A lone histidine is the only ring-bearing residue in this site, a stretch of strands and loops that mixes exposed leucines with many acidic side chains. The target is a type III secretion system chaperone from a Candidatus Competibacteraceae bacterium, possibly just one domain of it.

Target sequence: MSDIEQLQLTMKALGPILQPELISQHSATQWSILFDEDTLIELEYDPQLKQLSLCSALGSPAQDRLLSTLQASLVYNFLWKNTGGIVLALNAPDGELMQLYQLALDEYDTQLLCSVIANFAEKAATWRKLLAAGGINLDDAGVVPSDTLPLNPDTAIRV

The starting design was a 65-residue helical minibinder: MSERQEAKAEVDEEVKGASAEQVQAFVEATKAEANEMTEKGEASNETRILALRVQAYLKYLKENR

The predicted pose of the binder on its target:
Amino acid sequence: MSDIEQLQLTMKALGPILQPELISQHSATQWSILFDEDTLIELEYDPQLKQLSLCSALGSPAQDRLLSTLQASLVYNFLWKNTGGIVLALNAPDGELMQLYQLALDEYDTQLLCSVIANFAEKAATWRKLLAAGGINLDDAGVVPSDTLPLNPDTAIRV
Amino acid sequence: MSERQEAKAEVDEEVKGASAEQVQAFVEATKAEANEMTEKGEASNETRILALRVQAYLKYLKENR
């Protein structure tokens, strides 16, 4: 069975386990999973790299918090070992903040993939709430609770 | 405009004057179409657009409760 065929079977098995709002496929190697009411995860498999990429749009901060939010995102990326490899980026200069993760698929383990997807979606939902509330104000950076920034409870201490 | 932004704009226009029950019906119909296309192996960029529309409908319902 090819890697793509194995991944397609694994993706079909996710529904009963994750119980998302929707799992849809839009090519042999591309899927979308919708969690909660509005957290959408896009997945793409690269068969040459044997790598699955996860991507979710988080939104944009209020304009007066754009700089501070982007600075906080860069600090988040500096601490990538503490974030489990999740990375934040803009999709364009005037675009949205994106959450990204890449997973090498050496074995097609449904339980591992469910765990990775669920954790990714939870972190994305947290960032989406933060951005919907306007973004990060650096004047309050020392009081930001750990639940507001996924995976980085010590960010203010380590800088 | 990205496909996500376009889907959001179309949904925003469609939900004007609609009740929450009507928007929930849009959610269920759109989910059913996306699921059917995926199960039949007729996946295309259209299924991605349907997923984006479901996201936008659900966001509207959440914000207007």

Nothing here was measured in the lab: the structures and the changes in binding were all computed.

## Variant 1: L52Y

Leu52, on the binder's third helix, packed against target Leu40. With tyrosine there, the design ranked far better and became the best design so far. Tyr52 kept the Leu40 contact and also reached target Glu42, packing against it and forming a hydrogen bond. A ring tipped with a hydroxyl probably suits this pairing of a greasy residue and an acid.

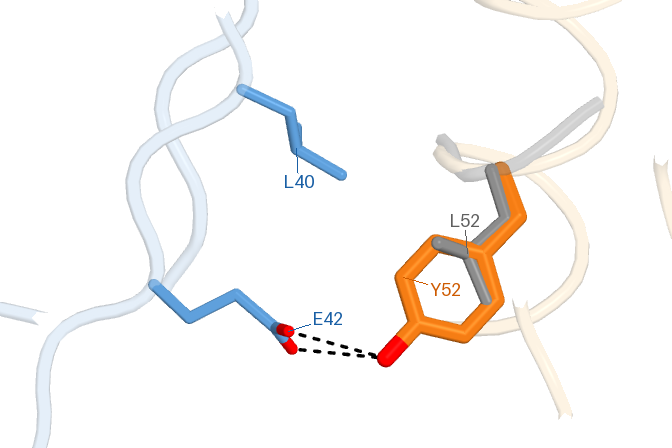
L52Y beside target Leu40 and Glu42, with the old side chain gray, the new one orange and target residues blue. These views use one predicted model apiece and draw its polar contacts as dashes; the discussion ignores those that don't recur across predictions.

## Variant 2: R4S/Q55L

Binder Arg4, on the first helix, formed a salt bridge with target Glu96. Gln55, on the third, lay against target Leu34, Glu37 and Leu40 and hydrogen-bonded to the Glu37 backbone. Replacing both was expected to hurt badly. The binder could no longer be placed reliably, so its contacts were unreadable. Losing either polar link might have been responsible.

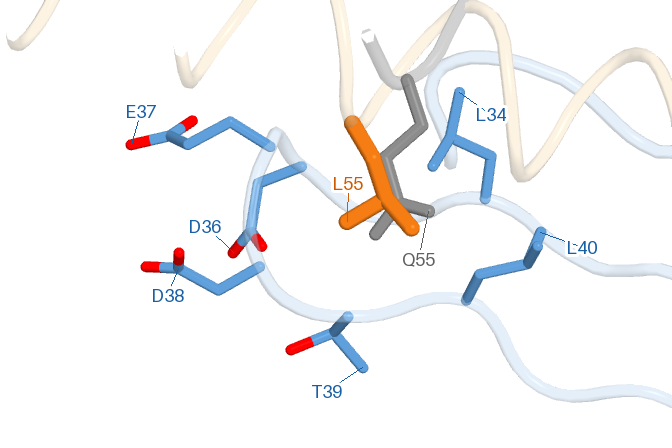
Q55L laid onto the earlier design's pose, near target Leu34, Glu37 and Leu40.

## Variant 3: R4Y/R48K

Here Arg4, the partner of target Glu96, changed along with third-helix Arg48, which packed on target His26 and made a backbone hydrogen bond with it. The variant ranked worse. Lys48 preserved both interactions, whereas Tyr4 found no lasting partner. That made the missing salt bridge the likelier cause, though neither mutation was tried alone.

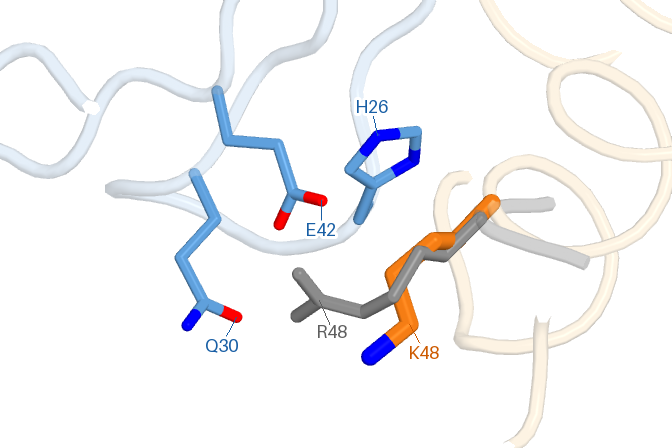
R48K with target His26, Gln30 and Glu42.

## Variant 4: S2T/F26H

Ser2, near the binder's N-terminus, grazed target Glu96, while the binder's Phe26, on the second helix, had no regular target contact. The pair was expected to help, and both mutations were carried forward. Thr2 only brushed target Asn91 and the new histidine made no consistent contact, so the interface offered no explanation.

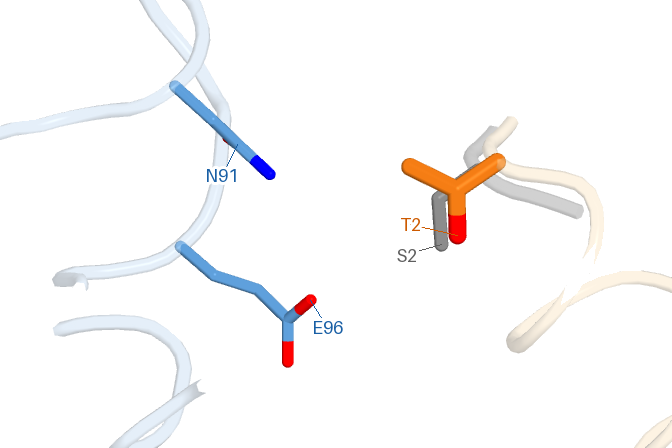
S2T with target Asn91 and Glu96.

## Variant 5: K16A

Lys16 sat in a binder loop, away from the target. Trimming it to alanine left the ranking about the same, and the mutation was not kept. Ala16 was also out of reach, which presumably explained the indifference.

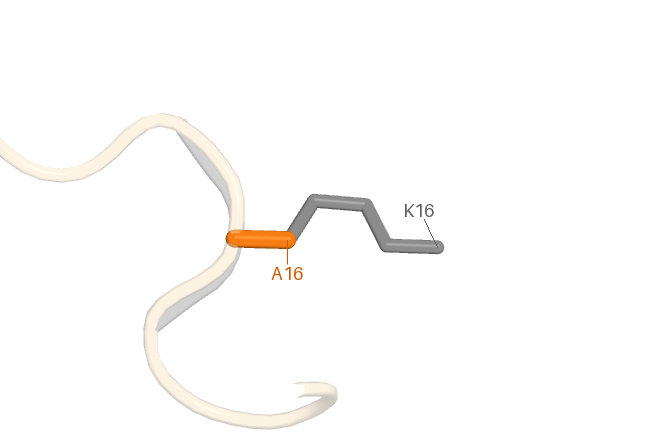
K16A, with no target residue close enough to draw.

## Variant 6: A43E

Ala43, in the loop before the binder's third helix, rested on target Gln25 and His26. The glutamate version was expected to be a weaker binder. Glu43 touched the same residues without adding a hydrogen bond, so its charge may have been an uncompensated cost beside an acidic target.

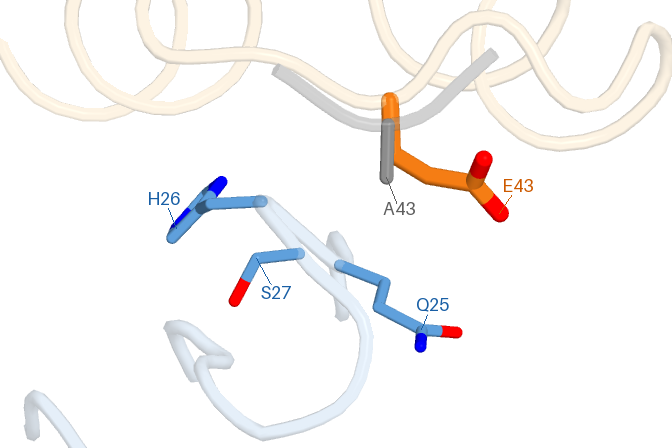
A43E next to target Gln25, His26 and Ser27.

## Variant 7: T38D/Y52M

Thr38, on the binder's second helix, hydrogen-bonded to the backbone of target Gln25, and Tyr52 spanned target Leu40 and Glu42. This combination ranked far worse. The new aspartate only skimmed target Ile23 to Gln25, and Met52 made little contact with Leu40 or Glu42. Neither kept its predecessor's hydrogen bond, so both may have contributed.

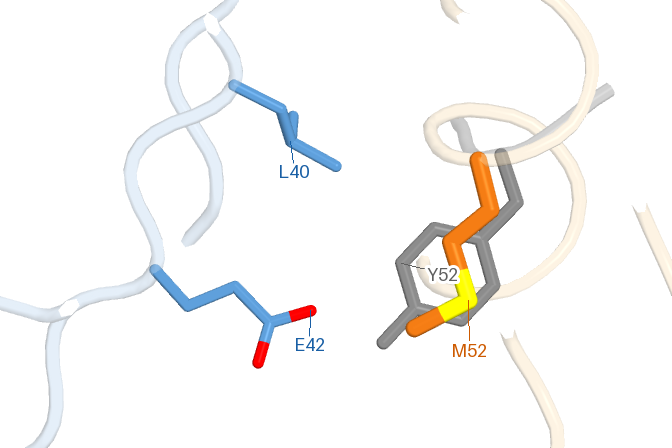
Y52M with target Leu40 and Glu42.

## Variant 8: N35H/Y52L

Second-helix Asn35 lightly touched target Leu22 and Ile23. Its mutation came with a return to leucine for Tyr52, which had engaged target Leu40 and Glu42. Together they were expected to hurt. His35 stayed marginal, and Leu52 merely brushed Leu40. Given the first variant, losing tyrosine was the probable reason.

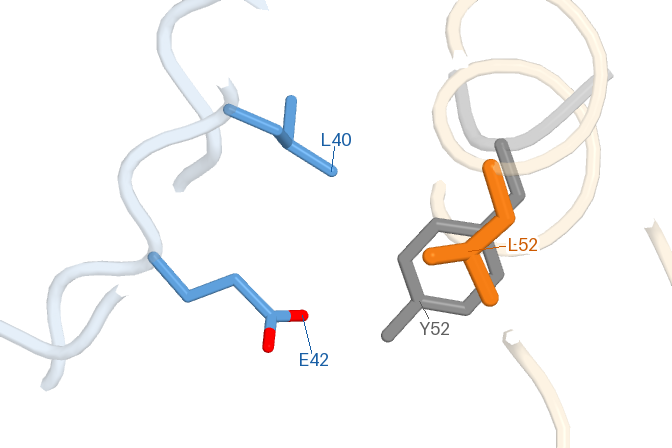
Y52L with target Leu40 and Glu42.

## Variant 9: K31Y/L58F

Lys31, on the second helix, held target Glu21 through packing, a salt bridge and a backbone hydrogen bond. Leu58, on the third, lay against target Glu21 and Glu37. The doubly aromatic variant was expected to be a much weaker binder. Tyr31 kept the hydrogen bond and added target Leu22, but lacked the charge for a salt bridge. Phe58 traded Glu21 for target Leu34, while binder Ala34 lost target Leu22. Lost charge pairing and crowding were both plausible causes.

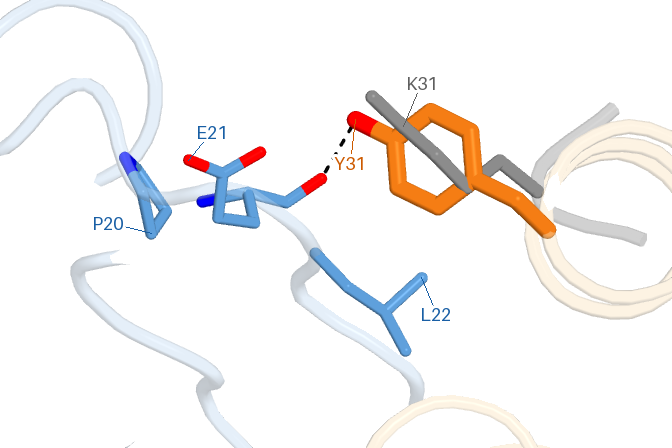
K31Y beside target Pro20, Glu21 and Leu22.

## Variant 10: T38Q

Binder Thr38 had its hydrogen bond to the target Gln25 backbone. Glutamine made no real difference to the ranking, so threonine stayed. Gln38 bonded to the backbones of target Ile23 and Gln25 and packed on Ser24. Perhaps the cost of ordering a longer side chain offset those additions.

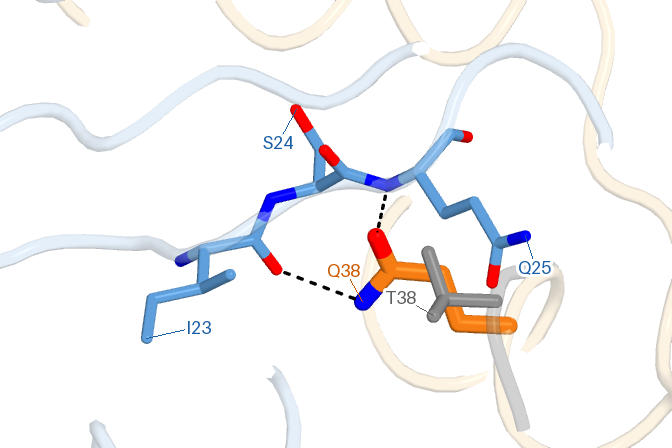
T38Q along target Ile23, Ser24 and Gln25.

## Variant 11: V54L/L58Q

On the third helix, Val54 packed on target Leu34, and Leu58 on target Glu21 and Glu37. The result ranked worse. Leu54 additionally reached target Leu22, and Gln58 hydrogen-bonded to Glu21. However, binder Lys31 lost its bond to the Glu21 backbone, and Gln55 shifted from target Glu37 to Asp38. The new contacts seemed to come at the expense of existing ones.

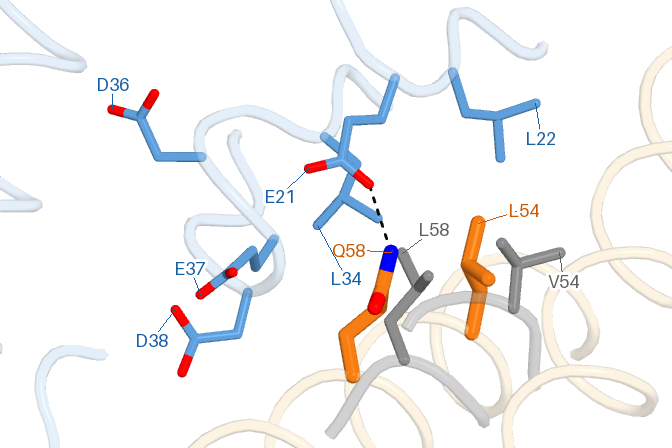
V54L/L58Q among target Glu21, Leu22, Leu34, Glu37 and Asp38.

## Variant 12: R4E/R48N

Binder Arg4 paired with target Glu96, and Arg48 lay on target His26. Exchanging both was expected to hurt severely. Glu4 had no stable contact, as might be expected of an acid facing another acid. Asn48 still touched His26 and hydrogen-bonded to target Ser32, but the backbone bonds from binder positions 44 and 48 to His26 disappeared. Either change could have driven the drop.

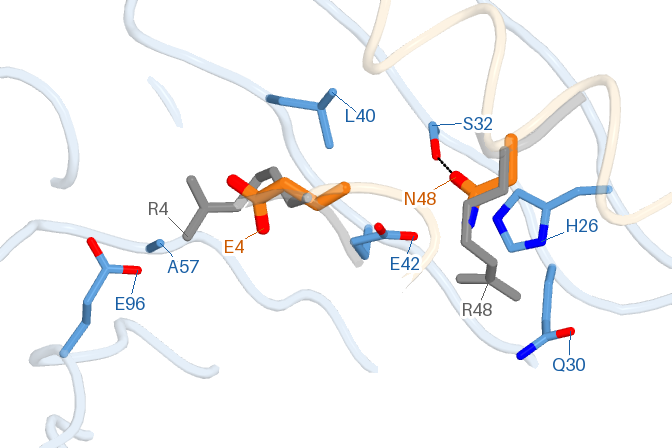
R4E/R48N with target residues including His26, Ser32 and Glu96.

## Variant 13: N45P/Q55L

Asn45, at the start of the third helix, just reached target His26. Gln55 packed on target Leu34, Glu37 and Leu40 and bonded to the Glu37 backbone. This variant ranked worse. Pro45 remained peripheral, while Leu55 lay on target Asp38 and Leu40 with no hydrogen bond, and binder Lys62 lost Glu37. A looser hold on that acidic loop was a likely cause.

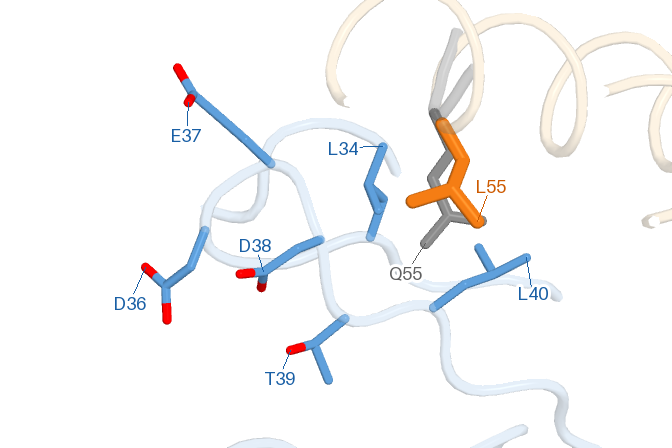
Q55L with target Leu34, Glu37, Asp38 and Leu40.

## Variant 14: Q55I

This time Gln55 changed alone, from its place against target Leu34, Leu40 and the Glu37 backbone. Isoleucine was expected to make a much weaker binder. It retained both leucines but lost Glu37, and even the distant salt bridge from binder Arg4 to target Glu96 vanished. As the leucine variants had suggested, hydrophobic packing apparently could not replace an amide that bonded to the backbone.

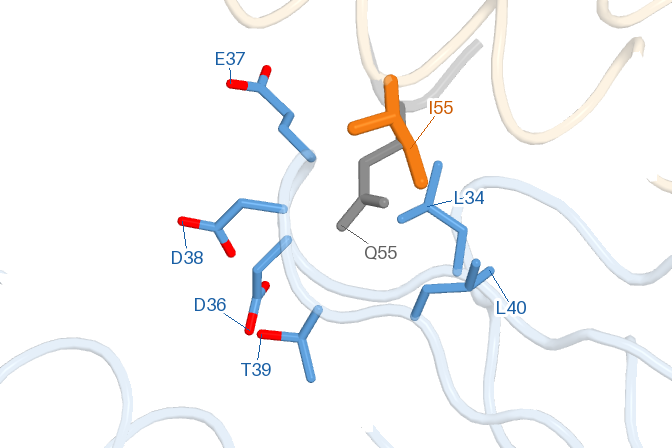
Q55I with target Leu34, Glu37, Asp38 and Leu40.

## Variant 15: V54A/L58F

Binder Val54 covered target Leu34, and Leu58 touched target Glu21 and Glu37. Shrinking one and enlarging the other was expected to hurt. Ala54 hardly reached target Leu22 or Leu34, while Phe58 spread over Glu21, Leu34, Glu37 and Asp38. Gln55 again slid to target Asp38, and Lys62 lost its Glu37 salt bridge, so the ring may have disturbed its neighbors.

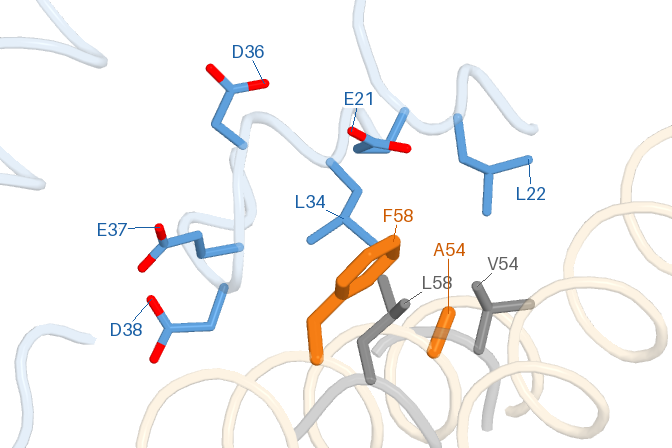
V54A/L58F among target Glu21, Leu22, Leu34, Glu37 and Asp38.

## Variant 16: E6L/T38I

First-helix Glu6 had no persistent target contact, and binder Thr38 bonded to the target Gln25 backbone. The pair ranked better and was kept. Leu6 stayed off the interface. Ile38 gave up the hydrogen bond but packed on target Ser24 and Gln25, and binder Thr47 gained a backbone hydrogen bond with Ser24. A closer fit along this strand may have helped, as might removing a negative charge at position 6.

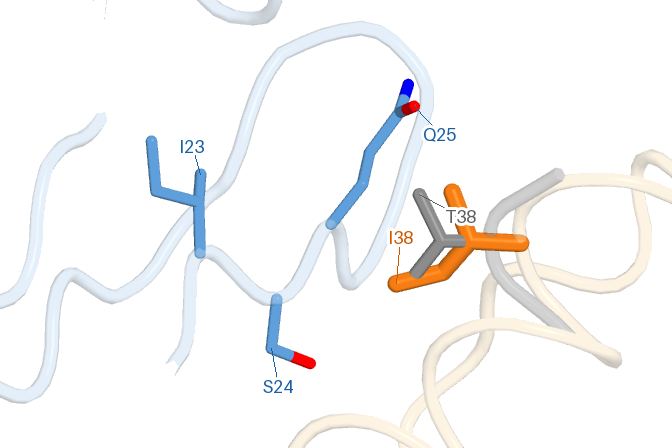
T38I along target Ile23, Ser24 and Gln25.

## What this target wants from a binder

The best design overall carried S2T/E6L/F26H/T38I/L52Y and ranked far better than the start, with a confidently predicted interface.

Final sequence: MTERQLAKAEVDEEVKGASAEQVQAHVEATKAEANEMIEKGEASNETRILAYRVQAYLKYLKENR

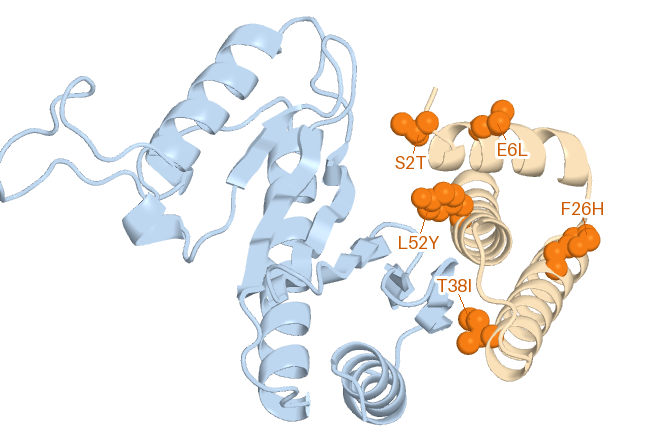
The final complex, with the target pale blue, the binder pale orange and side chains that differ from the start as orange spheres.

The predictions most clearly favored tyrosine at binder position 52, bridging target Leu40 and Glu42, and glutamine at 55, lying on the target's leucines while bonding to the Glu37 backbone. Single mutations supported both.

Paired mutations suggested keeping positive charges at binder positions 4 and 31, opposite target Glu96 and Glu21, and medium-sized aliphatic residues at 54 and 58. Lys59 and Lys62, never varied, formed further salt bridges with the target's Glu37 and Asp38 loop. Along the target strand from Ser24 to His26, the predictions favored alanine over glutamate at binder position 43 and a neutral residue at 38, with isoleucine in the best design. Binder Ser44, Thr47 and Arg48 completed that edge.

The predictions argued against new acids at the interface, purely hydrophobic residues at 55 and, less certainly, aromatic bulk at 58. Extra contacts were not enough when existing polar links were lost along the way.